Engineer: The target is a leucine-rich repeat domain-containing protein: MRKKKAAKLKEEEFWTNFFYFNIPSHINEVPARLERANFRRYHVDDEEIGWMIEYVRSIYQLDLDGTEITNAGIALLSTLDAVNELRLKNCLNIDAGCLEDLQQIKDLELLHIGGTSIGVDDLIAAPLKFKSLKFLLLDDDELNEDKLQLLYVSLPGGCELNVNHQVYPF

The starting design is a 72-residue minibinder: MSEDTKKIWLRDLKTGKSMDKTIDVSADNLDFNYDVERNGVWVTDPDSGESTFFPLGDFKPSSPEDLLIIEL

Structure prediction before any mutation:
Amino acid sequence: MRKKKAAKLKEEEFWTNFFYFNIPSHINEVPARLERANFRRYHVDDEEIGWMIEYVRSIYQLDLDGTEITNAGIALLSTLDAVNELRLKNCLNIDAGCLEDLQQIKDLELLHIGGTSIGVDDLIAAPLKFKSLKFLLLDDDELNEDKLQLLYVSLPGGCELNVNHQVYPF
Amino acid sequence: MSEDTKKIWLRDLKTGKSMDKTIDVSADNLDFNYDVERNGVWVTDPDSGESTFFPLGDFKPSSPEDLLIIEL
């Protein structure tokens, strides 16, 4: 009983913030398609993502930088009809375990995973299956040229690679 | 480096030319608008409405539609 009431209040607060920060003031329903959703100003977690994706089915620019999303939240995003640009910079609760689901996100063209535990070693550990990716941004402590080259050639043709805020090839 | 600075990656999708630029803006959500007449980028905090202009110098995108701006 108390858990169900607290969850209802959390959901109401989520939608209040969502409309305030992400929805033009003349729109009073959750749209199925969003041009931009930005969650930097208020934290969201996997549960809140689960509520949003029931109604929002495609998002052009999804900004989840610094949020508490986990690999389970990425799995939820992989069920959307499309996410064209996905920012996960400084998401400390995701790791390489989400890479399969990230690669299933439909129409993904931009992915920012800088400041996460995902690095070049993780990305070259298995063949990449990104189909539409045009921009990949990440951070890596090692900056090993052979590994960077291996990553670069494994990305879709023409995909641009930015590592530690520098365009590769260096 | 201050948390009040950010880097943006500017890419001309038509020519493939790009640059990065440091901007002195601390807001968590930024809107970018290219000003073709002044050849620069207006960076707006949509919450406050404050805008700051950053000229691009010798980097001139082919058109506003060809300019991609990515926060690094």
């Amino acid at each position: 009983m108390r858990k169900k009431k607290a969850a209802k209040l959390k959901e109401e607060e989520f939608w209040t913030n969502f409309f305030y920060f992400n929805i033009p003031s003349h729109i009073n329903e959750v749209p199925a398609r969003l041009e931009r959703a930005n969650f930097r100003r208020y934290h969201v977690d996997d549960e809140e993502i689960g509520w949003m994706i029931e109604y929002v089915r495609s998002i052009y620019q999804l900004d989840l930088d610094g949020t508490e999303i986990t690999n389970a939240g990425i799995a939820l995003l992989s069920t959307l009809d499309a996410v064209n640009e996905l920012r996960l910079k400084n998401c400390l609760n995701i790791d390489a375990g989400c890479l399969e689901d990230l690669q299933q996100i439909k129409d993904l063209e931009l992915l920012h995973i800088g400041g996460t535990s995902i690095g070049v070693d993780d990305l070259i550990a298995a063949p990449l299956k990104f189909k539409s990716l045009k921009f990949l941004l990440l951070d890596d402590d090692e900056l090993n040229e052979d590994k960077l080259q291996l990553l670069y050639v494994s990305l879709p043709g023409g995909c641009e690679l930015n590592v530690n805020h520098q365009v590769y090839p260096f | 480096m201050s948390e009040d600075t950010k880097k943006i990656w500017l890419r001309d999708l038509k020519t493939g030319k790009s640059m990065d630029k440091t901007i002195d803006v601390s807001a968590d959500n930024l809107d970018f608008n290219y000003d073709v007449e002044r050849n620069g980028v207006w960076v707006t905090d949509p919450d406050s409405g404050e805008s700051t202009f950053f000229p691009l110098g010798d980097f001139k995108p082919s058109s506003p539609e060809d300019l991609l701006i990515i926060e690094l």

How does it sit on the target?

Analyst: Every structure and outcome here is a prediction, not a measurement. Binder W9, R11, L68 and I70 lie against the target's strands around F135. Binder D31, D47 and E71 form salt bridges with target R36, R41 and R40, respectively, and the binder loop from D28 to L30 adds hydrogen bonds nearby. Each trial mutates the running best, initially this design.

Engineer: Is predicted binding worse or better with L30D?

Analyst: Neither; about unchanged. This loop position keeps its backbone hydrogen bond to target R36. Aspartate adds one to target N38 but approaches the like-charged target D63, and binder N29 loses its hydrogen bonds. Gains and losses may cancel.

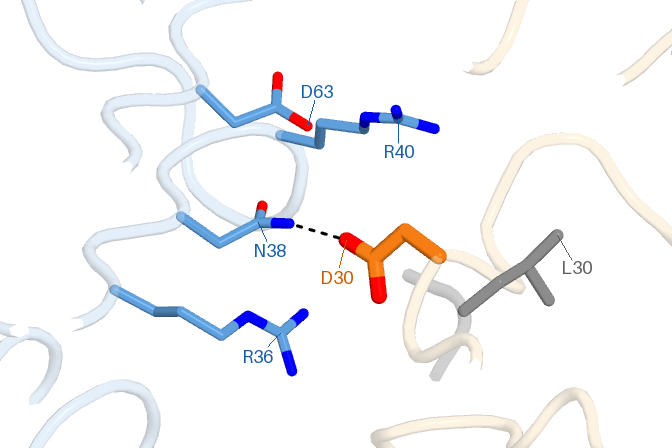
L30D with target R36, N38, R40 and D63, showing the old side chain in gray, the new in orange and target residues in blue. Here and below, any dashes link polar atoms that lie close in one sampled model; some don't hold up in repeat predictions, and the text doesn't count them.

Engineer: Is binding diminished in the N29L variant?

Analyst: No, it is predicted to be undiminished. This loop residue gives up hydrogen bonds to target R36 and N38, but leucine rests against target N38 and R41, which may compensate.

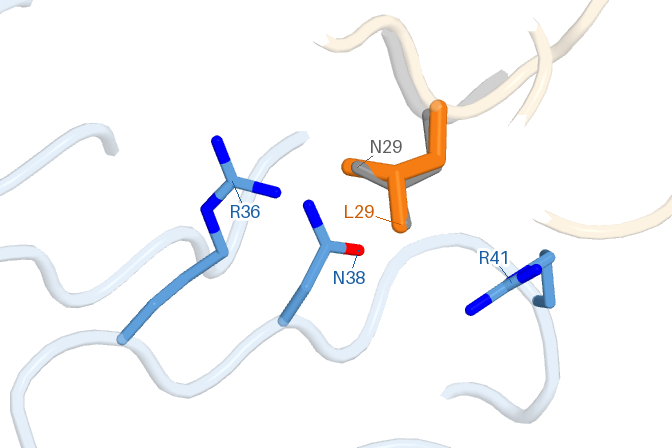
N29L with target R36, N38 and R41.

Engineer: By your best estimate, does V36E strengthen, weaken or preserve binding?

Analyst: Preserves it, by this prediction. Neither side chain at this binder loop position makes lasting contact with the target.

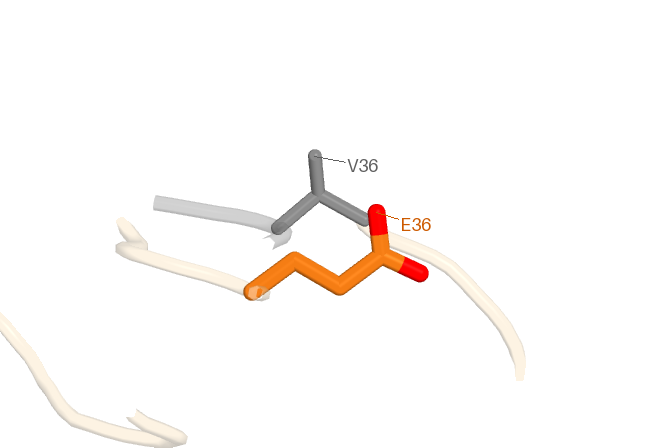
V36E, with no target residue near enough to draw.

Engineer: Can W9S out-bind the running best?

Analyst: No, the prediction is a tie. Tryptophan on the binder's first strand covers target F135, L137, E160, N162 and V167, and serine loses all of that. The contacts don't explain the tie.

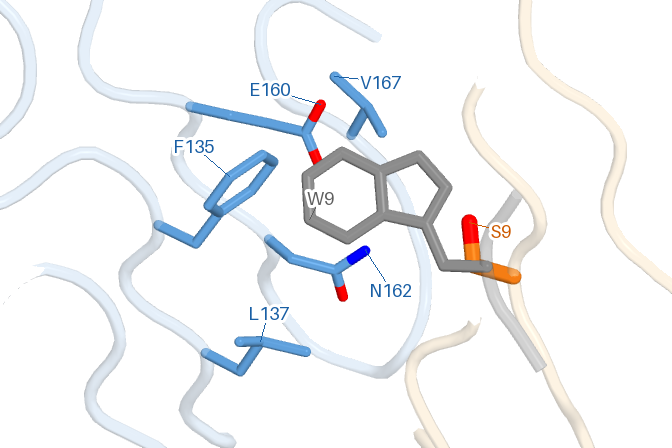
W9S with target F135, L137, E160, N162 and V167.

Engineer: Is L68K an upgrade for binding?

Analyst: Yes, a large predicted upgrade, and it becomes the running best. On the binder's sixth strand, lysine keeps leucine's contact with target F135 and adds a salt bridge to target E85. Its long carbon chain and charged tip seem to suit a spot where an aromatic ring and an acid are both within reach.

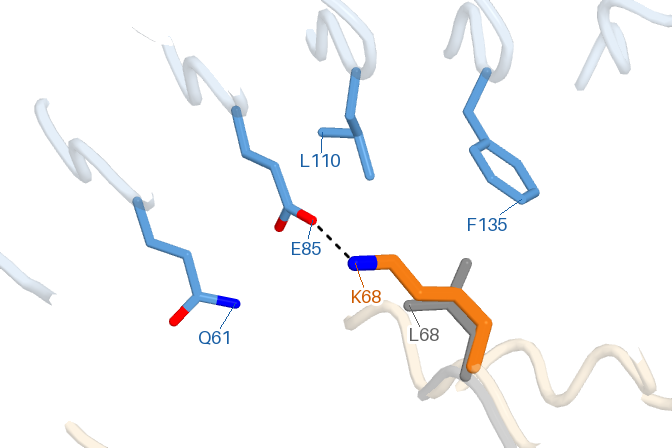
L68K with target Q61, E85, L110 and F135.

Engineer: Should W9N go into the affinity-maturation round?

Analyst: No; it is predicted to undermine binding. Asparagine loses the tryptophan's whole footprint, including target F135, L137 and V167. Serine was tolerated before L68K, so the value of this packing may depend on the rest of the interface.

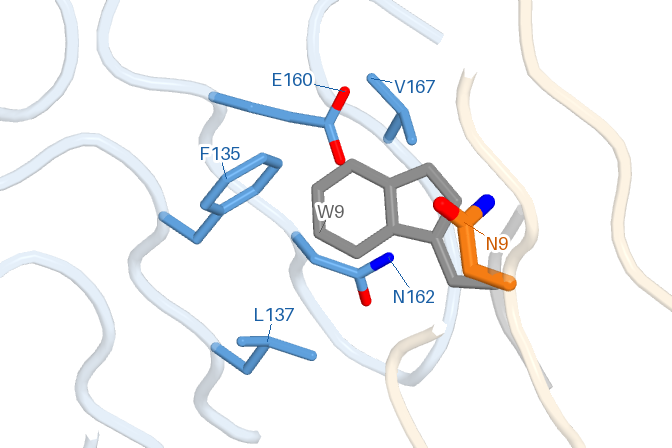
W9N with target F135, L137, E160, N162 and V167.

Engineer: Is binding worse or better with L30E?

Analyst: Far worse, as modelled. Leucine only grazes target R36, and glutamate merely brushes target R36, N38 and R40. Meanwhile binder N29 loses its hold on target N38 and R41, and binder E71 comes near the like-charged target D65. The cost may lie in these indirect changes.

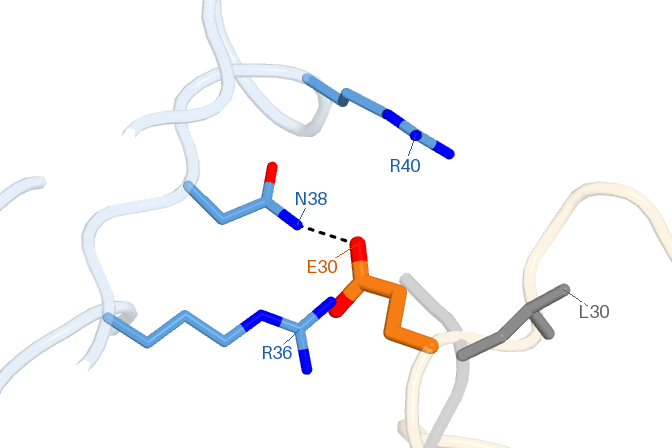
L30E with target R36, N38 and R40.

Engineer: Is binding diminished with K68M?

Analyst: Yes, predicted binding is diminished. Methionine still lies against target F135 but cannot form the salt bridge to target E85. With leucine and methionine both trailing lysine, the charge is probably what counts.

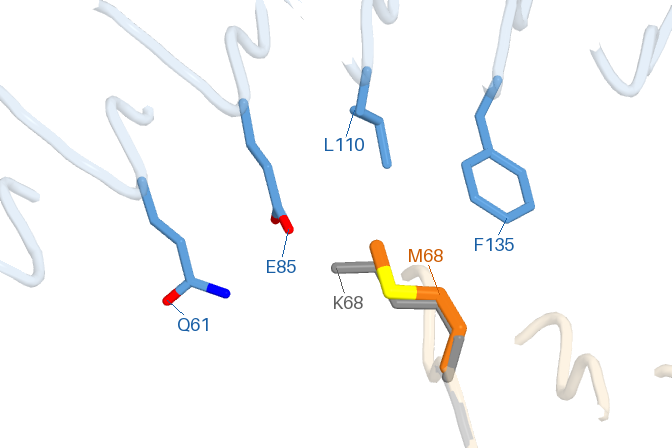
K68M with target Q61, E85, L110 and F135.

Engineer: Would you expect D20L to strengthen, weaken or preserve binding?

Analyst: Weaken it, by this prediction. Aspartate on the binder's second strand skims target H165, while leucine has no stable contact. Binder W9 also loses its packing against target F135, L137 and N162, a possible cause.

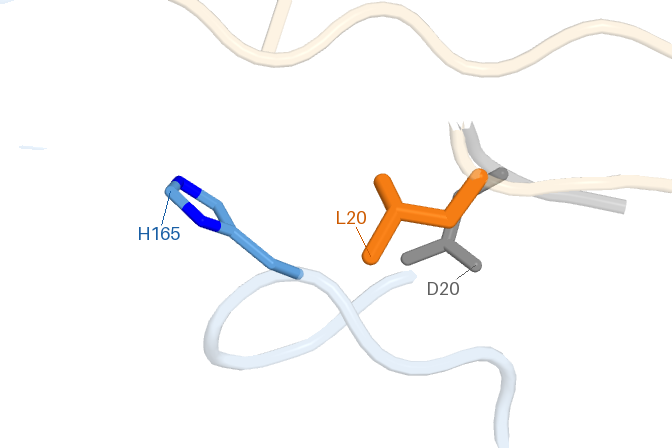
D20L with target H165.

Engineer: Can E71D out-bind the running best?

Analyst: No, it is predicted to fall short. The shorter acid on the sixth strand keeps the salt bridge to target R40 and the backbone hydrogen bond to target R87. Binder L13 and L72 even gain contacts, so the contacts leave the drop unexplained.

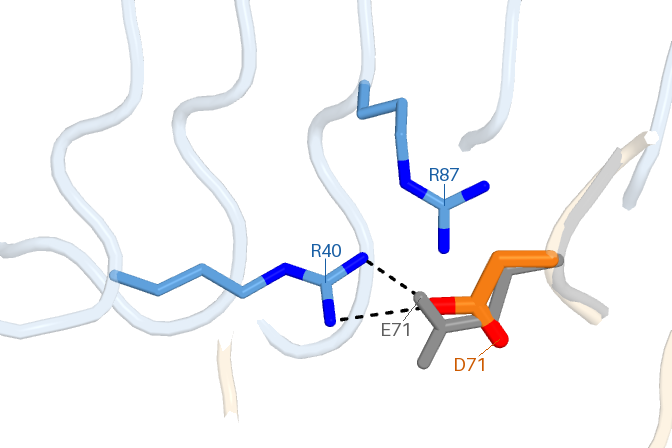
E71D with target R40 and R87.

Engineer: Is D47E an upgrade?

Analyst: No, it's a sideways move in computed binding. Either acid reaches target R41 from this loop, so the salt bridge seems to tolerate the extra length, although binder N29 no longer leans on that arginine.

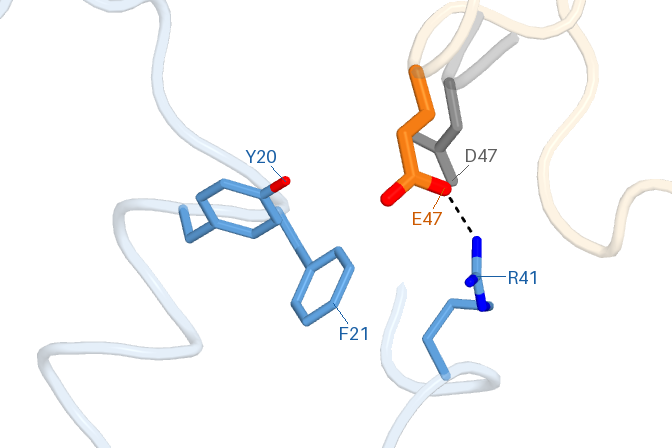
D47E with target Y20, F21 and R41.

Engineer: Should R11V go into affinity maturation?

Analyst: Yes; it is predicted to boost binding, and it joins L68K in the running best. This first-strand position loses its salt bridge to target E160 but stays against target F135, which binder L13 now also reaches. A compact, strand-favoring valine may allow nonpolar packing worth more than the lost charge pair.

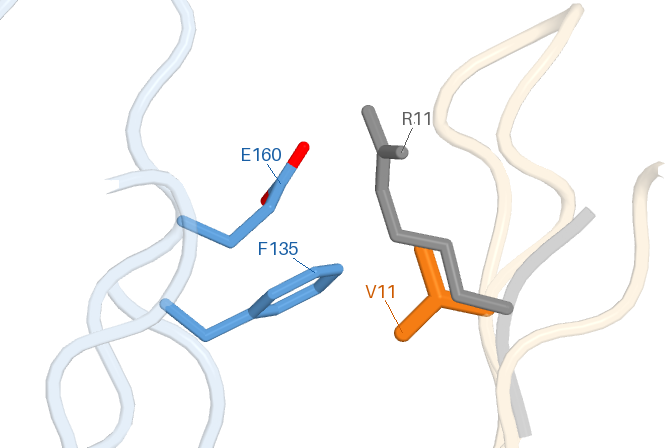
R11V with target F135 and E160.

Engineer: Is binding worse or better with D28E?

Analyst: Neither, in the prediction. Both loop residues hydrogen-bond to target R40 through the backbone, which plausibly makes side-chain length unimportant.

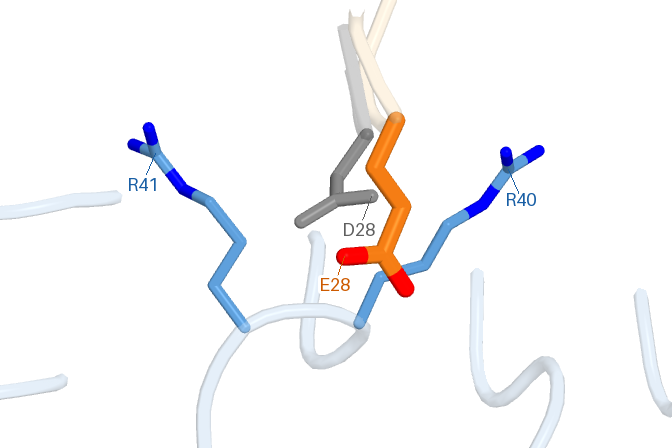
D28E with target R40 and R41.

Engineer: Is binding diminished in the W9F variant?

Analyst: Yes, as computed. Phenylalanine keeps target E160 and V167 but loses F135, L137 and N162. A single ring seems too small to span the patch that tryptophan covers.

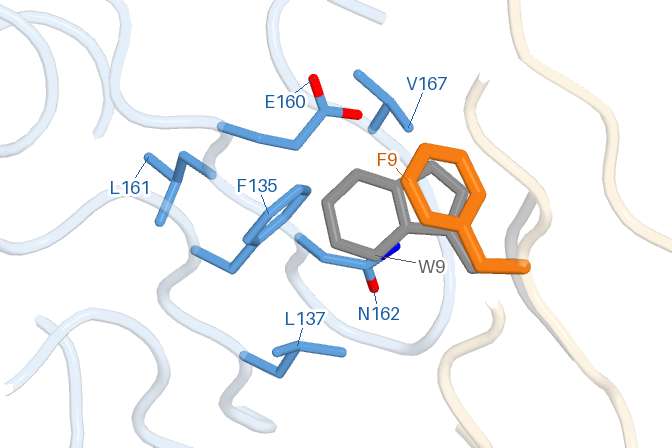
W9F with target F135, L137, E160, L161, N162 and V167.

Engineer: Does P46V strengthen, weaken or preserve binding?

Analyst: It is expected to preserve it. The loop proline has no persistent target contact, and valine only brushes target R36. Binder D28 gains packing against target R40, without evident benefit.

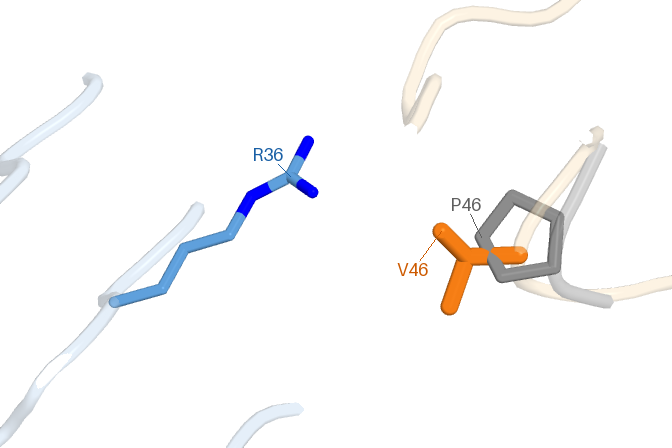
P46V with target R36.

Engineer: With R11V now in place, can E71D out-bind the running best?

Analyst: No, its predicted binding falls short again. The bonds to target R40 and R87 persist, and binder L72 gains a backbone hydrogen bond to target H165. Glutamate's reach may give better geometry, though the contacts don't show that.

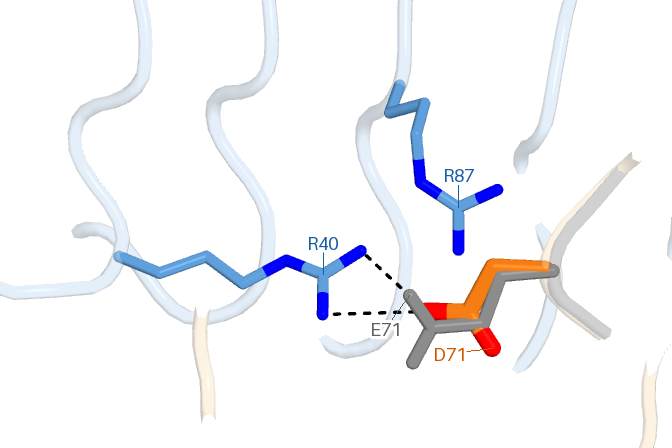
E71D with target R40 and R87.

Engineer: Is D20T an upgrade?

Analyst: Yes, a predicted upgrade, and it enters the running best. Threonine, like aspartate, only skims target H165, so the contacts offer no explanation. Removing the charge seems insufficient, since leucine fared worse. Threonine's preference for strands may help steady the binder.

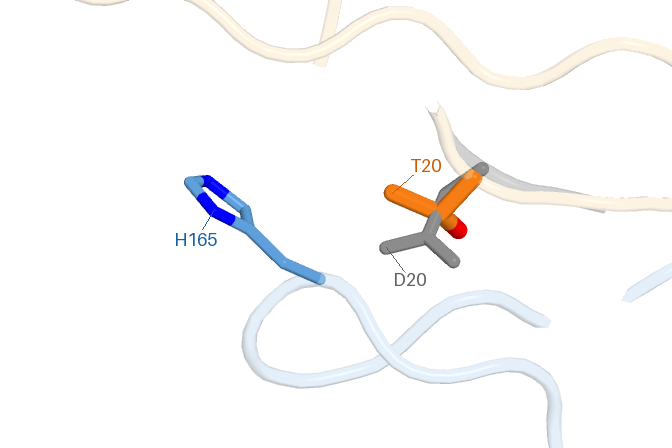
D20T with target H165.

Engineer: On this running best, should N29L go into affinity maturation?

Analyst: No; it is predicted to undermine binding severely. Asparagine hydrogen-bonds to target N38 and nestles against N38 and R41, whereas leucine hardly reaches R41. The binder shifts, and its L13 leaves target F135. The same mutation was neutral in the starting design, so tolerance apparently depends on the other residues present.

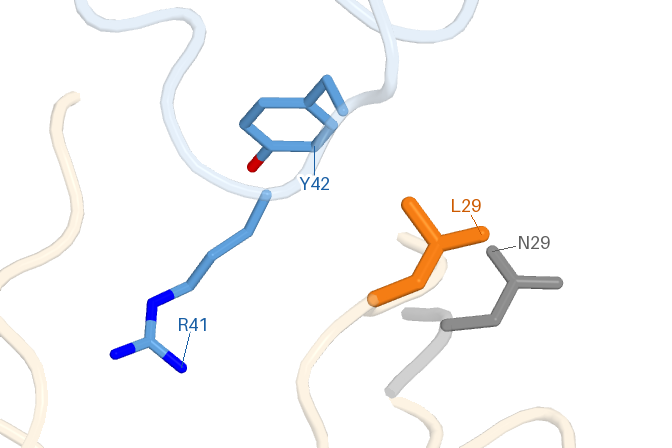
N29L with target R41 and Y42, the old binder overlaid on the new pose.

Engineer: Which design is best overall?

Analyst: The one carrying L68K, R11V and D20T, which ranks far above the start and has a confidently predicted interface: MSEDTKKIWLVDLKTGKSMTKTIDVSADNLDFNYDVERNGVWVTDPDSGESTFFPLGDFKPSSPEDLKIIEL

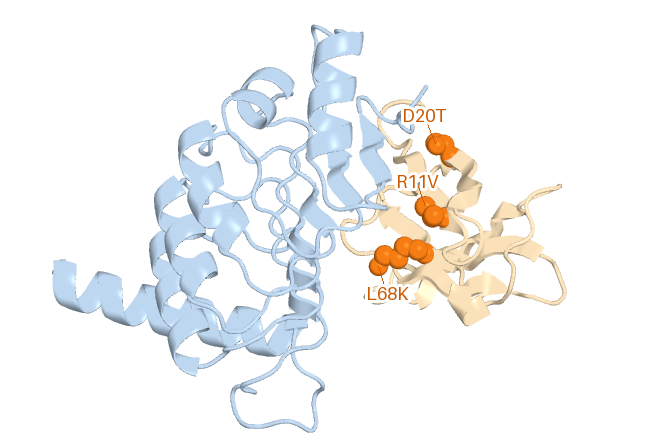
The final complex, with the target pale blue, the binder pale orange and side chains that differ from the start as orange spheres.

Engineer: What does this target want from a binder?

Analyst: The predictions favor nonpolar cover around target F135, supplied by binder W9, V11, L13 and I70, with a lysine at binder position 68 that also pairs with target E85. They favor acids facing the target's arginines: binder D31 at R36, either acid at binder position 47 for R41, and glutamate at binder position 71 for R40. Binder N29 supplies a hydrogen bond to target N38, and threonine does best of the residues tried at binder position 20. The roles of binder L13, D31 and I70 rest on contacts alone, since none was mutated.

In the improved binders, the predictions argue against shrinking W9 or E71, removing the charge of K68, placing leucine at 20 or 29, or placing glutamate at 30.